An exposed stretch of β-strand and loop poses a mixed chemical problem, because a binder must supply partners for backbone polar groups, accommodate charged side chains and cover hydrophobic ones, all within a small area. The site examined here belonged to a bacterial GNAT family N-acetyltransferase, and the binder was a nanobody. All structures and binding outcomes were computed rather than measured.

Target sequence: MDAQVTHQARPGGGLFCIEEGGKRVAEMTYRRLGESHILIDHTFVDPALRGRGVARQLLDAAVAWARASRTRVSASCSYVVTQFARDPSLRDVQA

Starting nanobody: QVQLQESGGGLVQAGGSLRLSCAASGSPVSIYITTWYRQAPGKQREWVATMLTDGSTSYASSVEGRFTLSRDNAKNTVYLQMNSLKPEDTAVYYCNLIQHRDDYWGQGTQVTVSS

Co-folded model of the target and the binder:
Amino acid sequence: MDAQVTHQARPGGGLFCIEEGGKRVAEMTYRRLGESHILIDHTFVDPALRGRGVARQLLDAAVAWARASRTRVSASCSYVVTQFARDPSLRDVQA
Amino acid sequence: QVQLQESGGGLVQAGGSLRLSCAASGSPVSIYITTWYRQAPGKQREWVATMLTDGSTSYASSVEGRFTLSRDNAKNTVYLQMNSLKPEDTAVYYCNLIQHRDDYWGQGTQVTVSS
Repeated sequence: MDAQVTHQARPGGGLFCIEEGGKRVAEMTYRRLGESHILIDHTFVDPALRGRGVARQLLDAAVAWARASRTRVSASCSYVVTQFARDPSLRDVQA
Repeated sequence: QVQLQESGGGLVQAGGSLRLSCAASGSPVSIYITTWYRQAPGKQREWVATMLTDGSTSYASSVEGRFTLSRDNAKNTVYLQMNSLKPEDTAVYYCNLIQHRDDYWGQGTQVTVSS
């Protein structure tokens, strides 16, 4: 059974996460750089979930949210920096 | 290695002013995005203001028009001028410098605004 991505927004940032049995097994965190600008600064996926596309699932949720809220996205974590460099479909949200 | 020193906090009456400083050493402050956040007791940390590397600035709506960022490259310092202070501005203020993987935070400076 695949877990769902949950978004927890906060006044200074937030995160997208997946929890199983009350344990956080994956997360992608961001901090706010402006009212319509965030920086994704961390991605974690439990090693047991490797190879299952979980990091991309988190990124897709973050990008969908950014599009819906007209938010630009910057990245400092290596996973998202790489995805932004390699996937032109994500350019509309890039700051 | 970058080191940050925040300063300028204190106790001030409502309507007063303070200037916070975020002084960096070890690297030019101008190559970083500088962001101020604040956290009041029992509340979540919130975004206050950002200066991008090109010097452009943005402010949270709760402080726009009252707070102003500036940068002095000769002193390697970013300033947050806080005017018309209100009791709800009471918080610990944190300066953050970030560039790629380099992510530096100060220890915070307390601002207390009495009514």

Numbering runs sequentially along each chain, without an antibody scheme, and all substitutions were in the binder.

In the starting model, the binder's framework residues Gln44 to Trp47 lay along the target's Arg10–Gly12 loop and Arg32–Glu35 segment. Binder Tyr37 and Thr50 hydrogen-bonded to the backbone of target Arg32 and Leu33, respectively, while CDR3 engaged target Arg31 and Leu39.

## Candidate 1

With Ile98Leu + Asp103Pro, the predicted hold on the target loosened sharply. In CDR3, Ile98 had rested against target Leu39, and Asp103 had formed a salt bridge with target Arg31. Proline removed that charge and restricted the backbone, a plausible cost, although the altered branching at 98 may also have mattered. No reliable pose emerged.

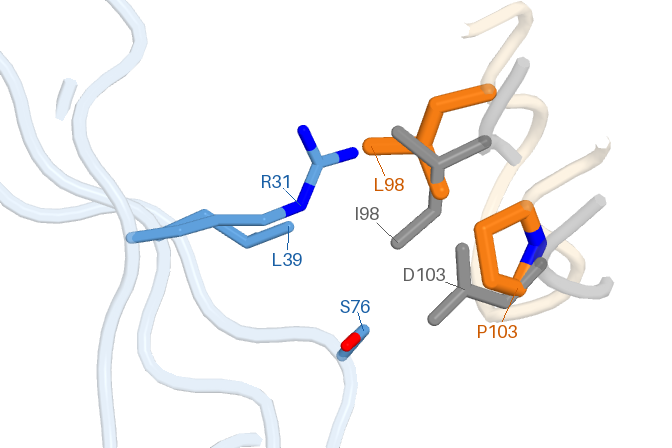
Ile98Leu + Asp103Pro near target Arg31, Leu39 and Ser76, with old side chains gray, new ones orange and target residues blue. These views use one predicted model apiece and draw its polar contacts as dashes; the text counts only contacts that most of the models share.

## Candidate 2

Given Ser58Met + Tyr59Trp + Arg101Met + Asp103Gly, the variant was expected to fall far short of the starting design. The binder's Ser58, Tyr59 and Arg101 had only grazed the target, so the clearest loss was again the salt bridge to target Arg31. Without a dependable model of the complex, this remained an inference.

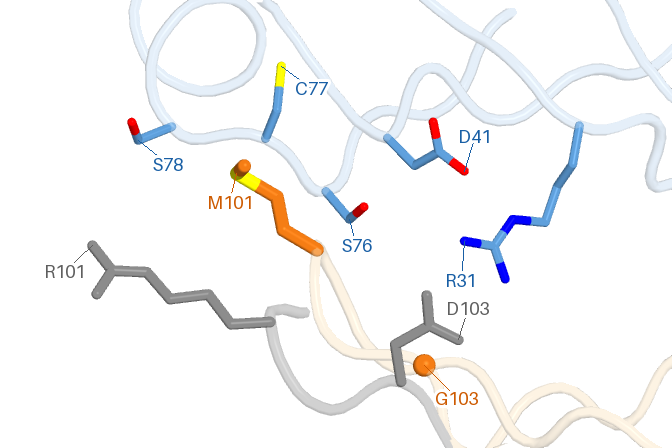
Arg101Met + Asp103Gly laid onto the earlier pose, near target Arg31, Asp41 and Ser76–Ser78.

## Candidate 3

Introducing Thr50Tyr + Asn96Ile greatly lowered predicted binding and left the pose uncertain. Thr50 in CDR2 had hydrogen-bonded to the backbone of target Leu33, and Asn96 in CDR3 to target Arg31. Tyrosine carries its hydroxyl much farther out than threonine, and isoleucine has no polar group, so both bonds were probably forfeited.

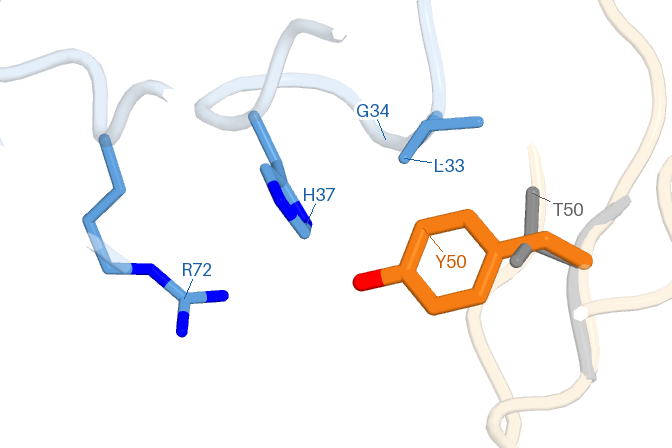
Thr50Tyr laid onto the earlier pose, near target Leu33, Gly34, His37 and Arg72.

## Candidate 4

The computed effect of Thr35Tyr + Thr50Met + Ile98Val + Asp103Trp on binding was a large reduction. The binder gave up the Thr50 hydroxyl and the Asp103 charge, shortened its side chain beside target Leu39, and gained a ring at CDR1 position 35, which had lightly touched target Arg32 and Leu33. Any of these could explain why no pose was trustworthy.

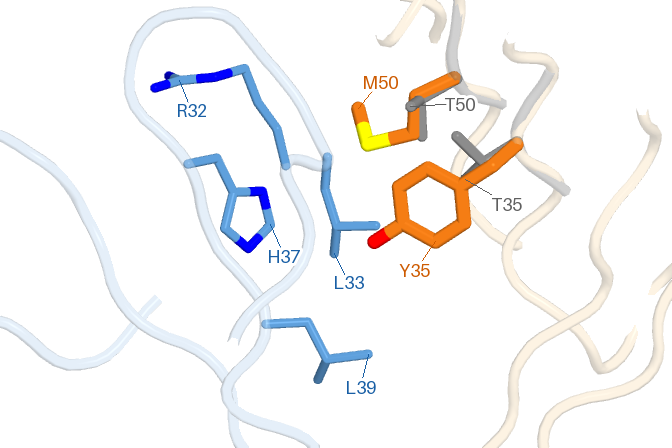
Thr50Met + Thr35Tyr laid onto the earlier pose, near target Arg32, Leu33, His37 and Leu39.

## Candidate 5

The Thr35Leu + Thr50Tyr + Tyr59Arg + Asp103Trp variant was predicted to bind far less strongly than the starting design. Bulky aromatics replaced the small polar partners of target Leu33 and Arg31. Tryptophan can stack against arginine, but there was no sign of such compensation, since the complex could not be modelled with confidence.

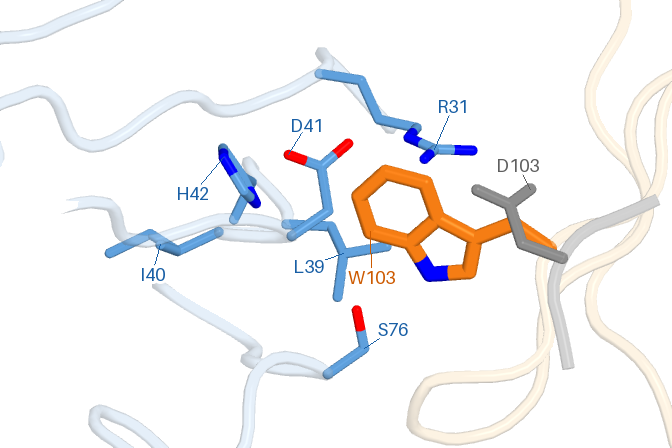
Asp103Trp laid onto the earlier pose, near target Arg31, Leu39–His42 and Ser76.

## Candidate 6

With Thr50Ile + Ser58Thr + Asn96Ser + His100Lys, the modelled grip weakened greatly, and no convincing pose remained. Isoleucine kept threonine's branching but lacked a hydroxyl for the backbone of target Leu33, while serine may have been too short to reach target Arg31. Binder positions 58 and 100 had made only marginal contact.

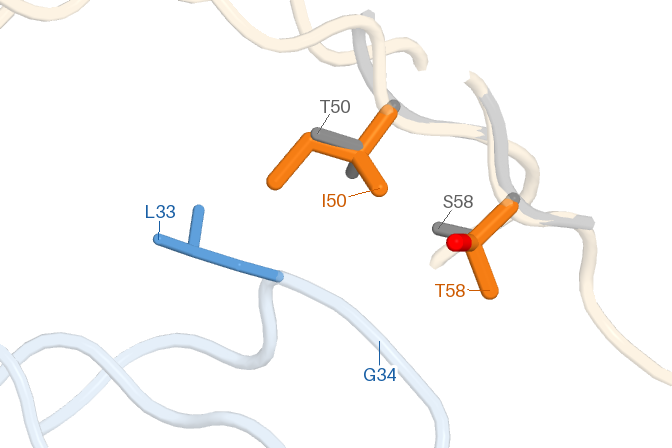
Thr50Ile + Ser58Thr laid onto the earlier pose, near target Leu33 and Gly34.

## Candidate 7

Given Ile33His + Gln99Asn, the variant was expected to surpass the starting design. His33 in CDR1 lay against target Leu33, as isoleucine had, and Asn99 brushed target Ser76 where glutamine had made no steady contact. In CDR2, Leu52 now met target His37, and Ser58 hydrogen-bonded to the backbone of target Leu33. The benefit may therefore have come from closer seating of CDR2. Both substitutions were carried forward.

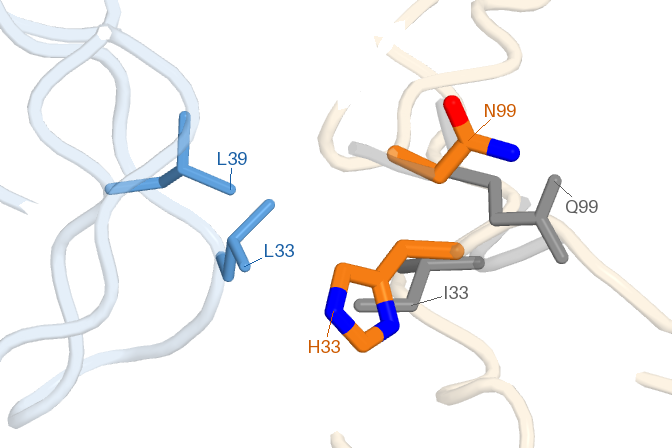
Ile33His + Gln99Asn near target Leu33 and Leu39.

## Candidate 8

Introducing Thr50Ile + Tyr59Trp cut predicted binding far below that of the best design so far. Thr50 had both touched target Leu33 and bonded to its backbone, whereas Tyr59 had merely skimmed target Glu35. The missing hydroxyl was thus the likelier cause, though the pose was too uncertain to exclude the larger ring.

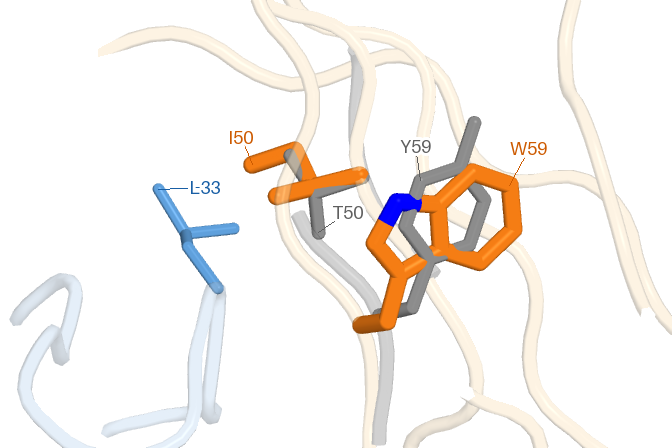
Thr50Ile + Tyr59Trp laid onto the earlier pose, near target Leu33.

## Candidate 9

The predicted effect of Thr50Ile + Leu52Val + Tyr59Asp + Asn99Met was a steep decline in binding, with no settled pose. Besides removing the binder's Thr50 hydroxyl, these substitutions shortened the side chain touching target His37 and introduced a carboxylate near target Glu35. Their separate costs could not be resolved.

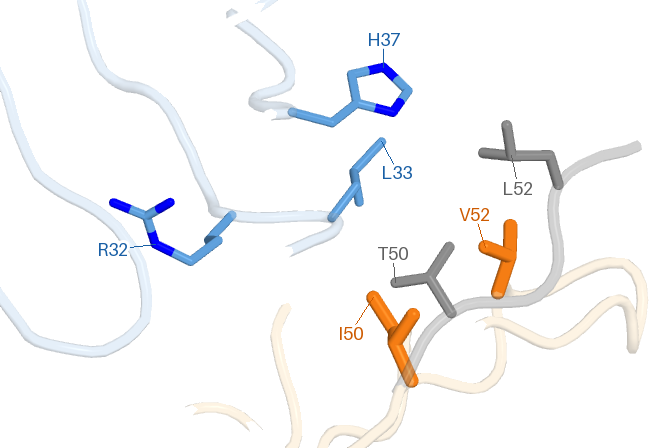
Thr50Ile + Leu52Val near target Arg32, Leu33 and His37.

## Candidate 10

The Val29Ile + Ser58Asp variant was predicted to bind more strongly than the best design so far. Binder position 29 made no lasting contact in either form. Position 58 exchanged its bond to the backbone of target Leu33 for contact with target Gly34 and a bond to the backbone of target Glu35. A carboxylate accepts hydrogen bonds well from backbone amides, which may have outweighed the nearby glutamate's charge.

Elsewhere, binder Trp47 gained a backbone-to-backbone bond with target Pro11, and binder Asp103 no longer sat close to the like-charged target Asp41. Both substitutions were retained.

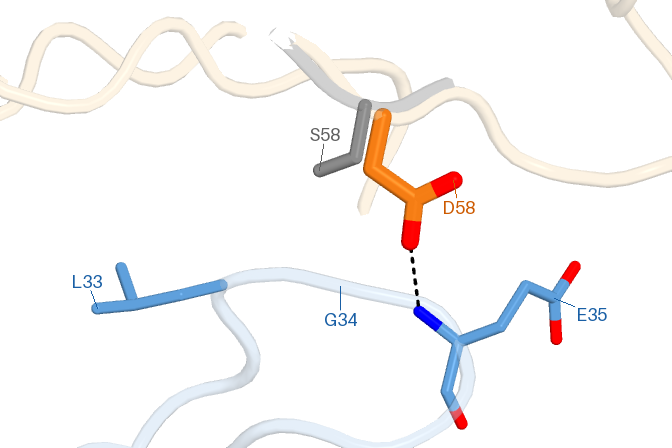
Ser58Asp near target Leu33, Gly34 and Glu35.

## Candidate 11

With Asp58Lys + Asn99Leu, the predicted hold slackened considerably. Lys58 hydrogen-bonded to target His37 but abandoned target Gly34 and Glu35, and Leu99 lost the light touch on target Ser76. Binder Gln44 gained contact with target Arg10, but the Trp47 bond to target Pro11 and the Leu52 contact with target His37 disappeared. A long cation was apparently a poor replacement for a short acceptor.

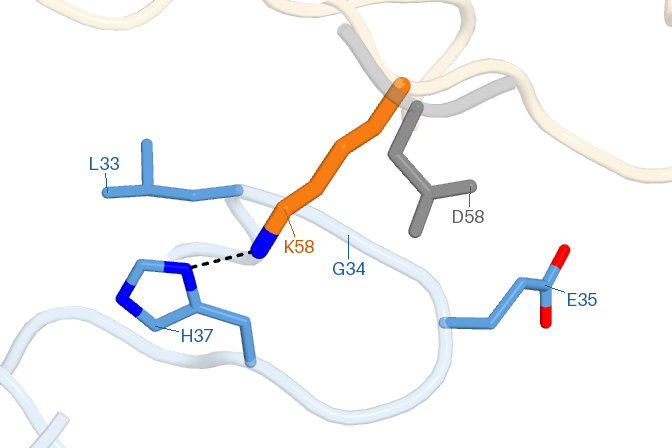
Asp58Lys near target Leu33–Glu35 and His37.

## Candidate 12

Given Asp58Ser + Ile98Phe, the variant was expected to bind far more weakly than the best design so far. Ser58 made no steady contact, and Phe98 kept isoleucine's contacts with target Arg31 and Leu39 but not Ser76. The pose shifted: binder His33 left target Leu33 for Ser76, and new contacts formed with target His37 and Leu39, while binder Gln44 and Arg45 lost target Pro11 and Gly12. Because serine had been compatible with the earlier pose, the phenyl ring seemed the likelier cause of displacement.

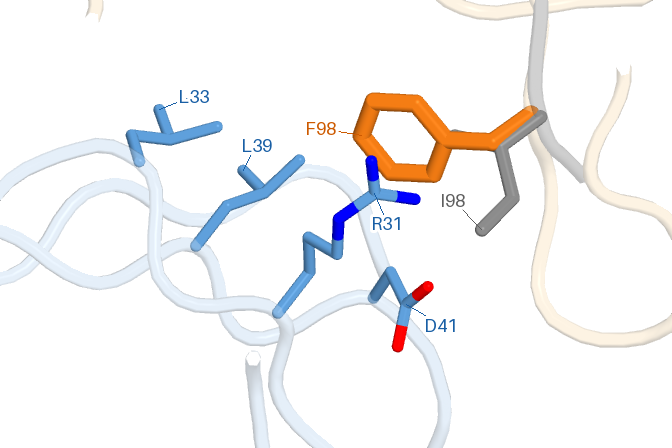
Ile98Phe near target Arg31, Leu33, Leu39 and Asp41, with the old binder laid onto the new pose.

## Candidate 13

Introducing Tyr59Asp + Asn96Lys severely lowered predicted binding. Lysine put a positive charge where asparagine had bonded to target Arg31, and aspartate put a negative one near target Glu35. Repulsion at either place was plausible, but no reliable pose was available to confirm it.

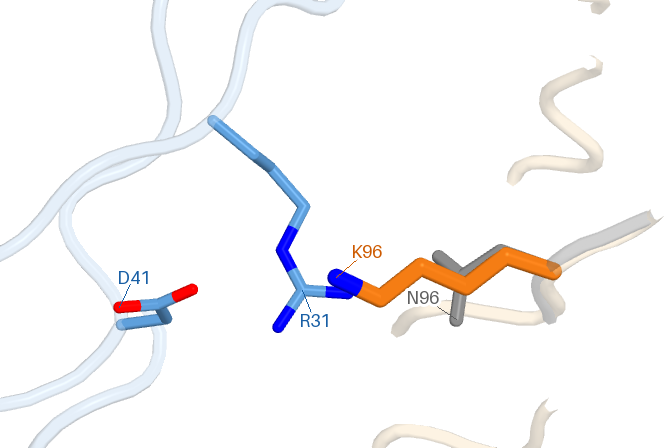
Asn96Lys laid onto the earlier pose, near target Arg31 and Asp41.

## Candidate 14

Judged against the best design so far, the effect of Ile98Trp + Asn99Ser was a large predicted loss of binding. Binder Ile98 had fitted among target Arg31, Leu39 and Ser76, while Asn99 had only grazed Ser76. The indole may have been too large for this space, and the binder's placement became uncertain.

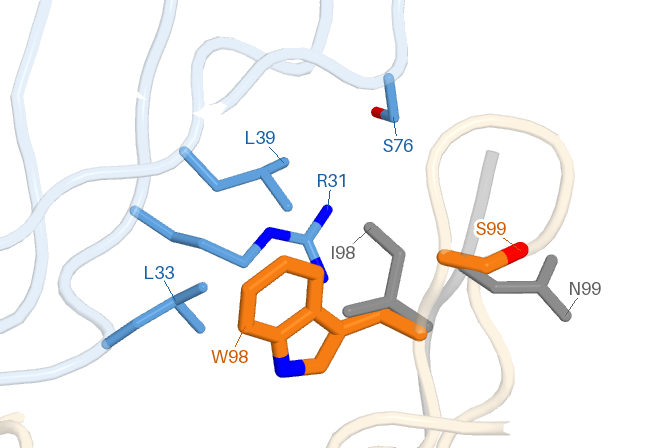
Ile98Trp + Asn99Ser laid onto the earlier pose, near target Arg31, Leu33, Leu39 and Ser76.

## Candidate 15

The Tyr59Leu + Ile98Trp variant was predicted to bind much less strongly than the best design so far, again without a credible pose. Binder Tyr59 had contributed little contact with target Glu35. A similar result with a different accompanying substitution strengthened the suspicion that tryptophan fitted poorly beside target Leu39.

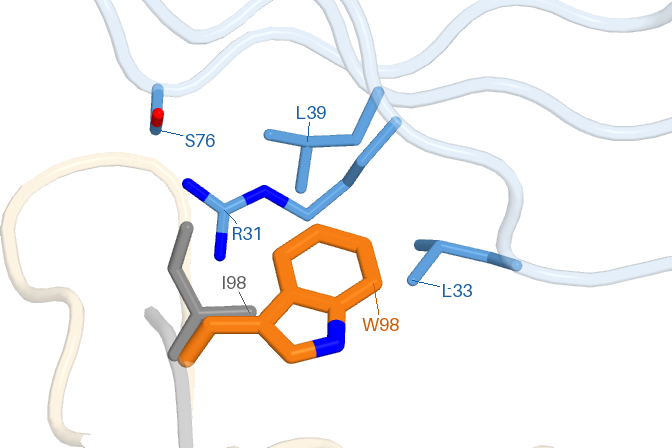
Ile98Trp laid onto the earlier pose, near target Arg31, Leu33, Leu39 and Ser76.

## Candidate 16

With Ile31Lys + Tyr59Val + His100Leu + Asp102Asn, the predicted hold tightened. Binder positions 31 and 102 had no steady target contact before or after, and Val59 skimmed target Glu35 as tyrosine had. Leu100 extended histidine's slight contact with target Ser76 to Ala75 and Val81, nonpolar neighbours suited to leucine. Such light contacts did not fully explain the gain. All four substitutions were carried forward.

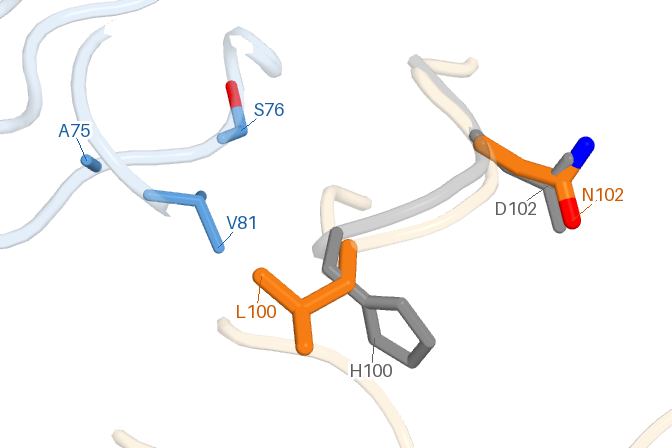
His100Leu + Asp102Asn near target Ala75, Ser76 and Val81.

## Candidate 17

Given Thr35Leu + Leu100Pro, the variant was expected to fall far below the best design so far in binding. Leucine added bulk where binder Thr35 had just reached target Arg32 and Leu33, and proline may have distorted CDR3 beside target Ala75, Ser76 and Val81. The slight original contacts explained little, and the new pose was unresolved.

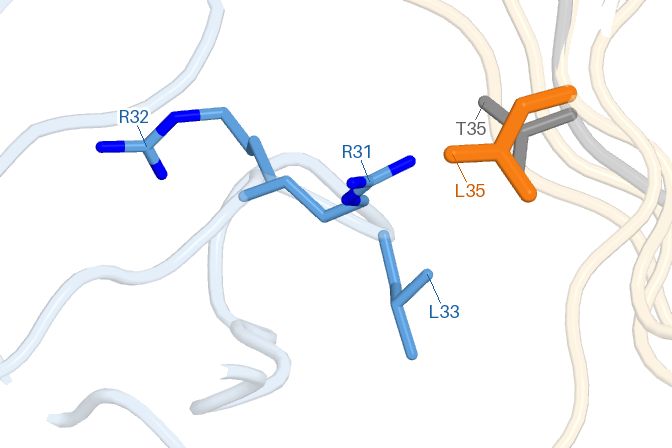
Thr35Leu near target Arg31, Arg32 and Leu33.

## Candidate 18

Introducing Thr35Tyr + Thr50Met + Asp58Arg + Ile98Gln sharply reduced predicted binding and yielded no dependable pose. The binder lost the side chains that had bonded to the backbone of target Leu33 and Glu35, set a polar amide beside target Leu39, and enlarged position 35. No single cause could be assigned.

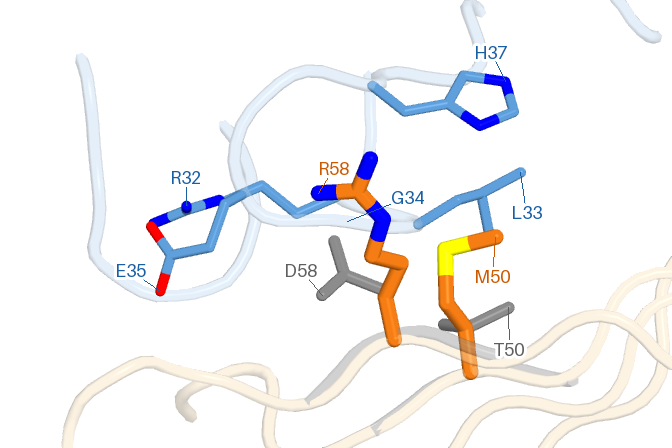
Asp58Arg + Thr50Met laid onto the earlier pose, near target Arg32–Glu35 and His37.

## The resulting design and the site's preferences

The best design overall was candidate 16, which carried Val29Ile + Ile31Lys + Ile33His + Ser58Asp + Tyr59Val + Gln99Asn + His100Leu + Asp102Asn. Its interface was modelled with confidence, and it was predicted to bind far better than the starting nanobody.

Final sequence: QVQLQESGGGLVQAGGSLRLSCAASGSPISKYHTTWYRQAPGKQREWVATMLTDGSTDVASSVEGRFTLSRDNAKNTVYLQMNSLKPEDTAVYYCNLINLRNDYWGQGTQVTVSS

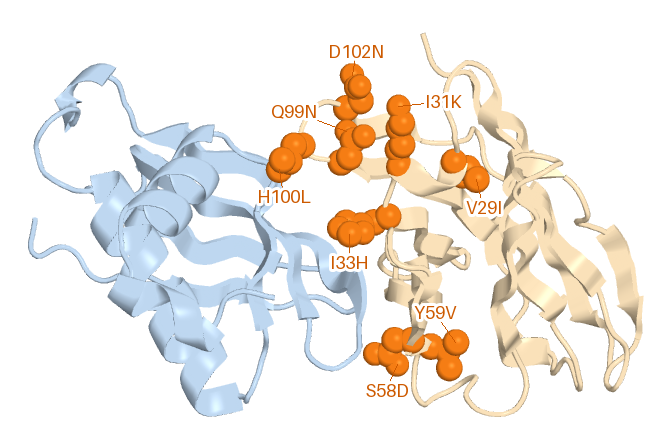
The whole final complex, with the target pale blue, the binder pale orange and side chains that differ from the start as orange spheres.

The predictions favored a binder that satisfied the target's exposed backbone. Short polar side chains served at binder positions 50 and 58, with threonine facing target Leu33 and aspartate facing target Glu35. The framework's Tyr37, Gln44 to Trp47 and Ser61, which were never varied, held the target's Pro11–Gly12 loop and Arg31–Glu35 segment.

Target Arg31 was best met by a neutral hydrogen-bond acceptor, binder Asn96, and an anion, binder Asp103. Moderately sized side chains supplied the packing: binder His33 against target Leu33, Leu52 against target His37, and Ile98 against target Leu39. Leucine at binder position 100 suited the edge near target Val81.

The predictions disfavored replacing binder Thr50, Asn96 or Asp103, and placing aromatics at 98, cations at 58 or bulkier residues at 35. Since no substitution was tested alone, these preferences were inferred from combinations, and were firmest where the same pattern recurred.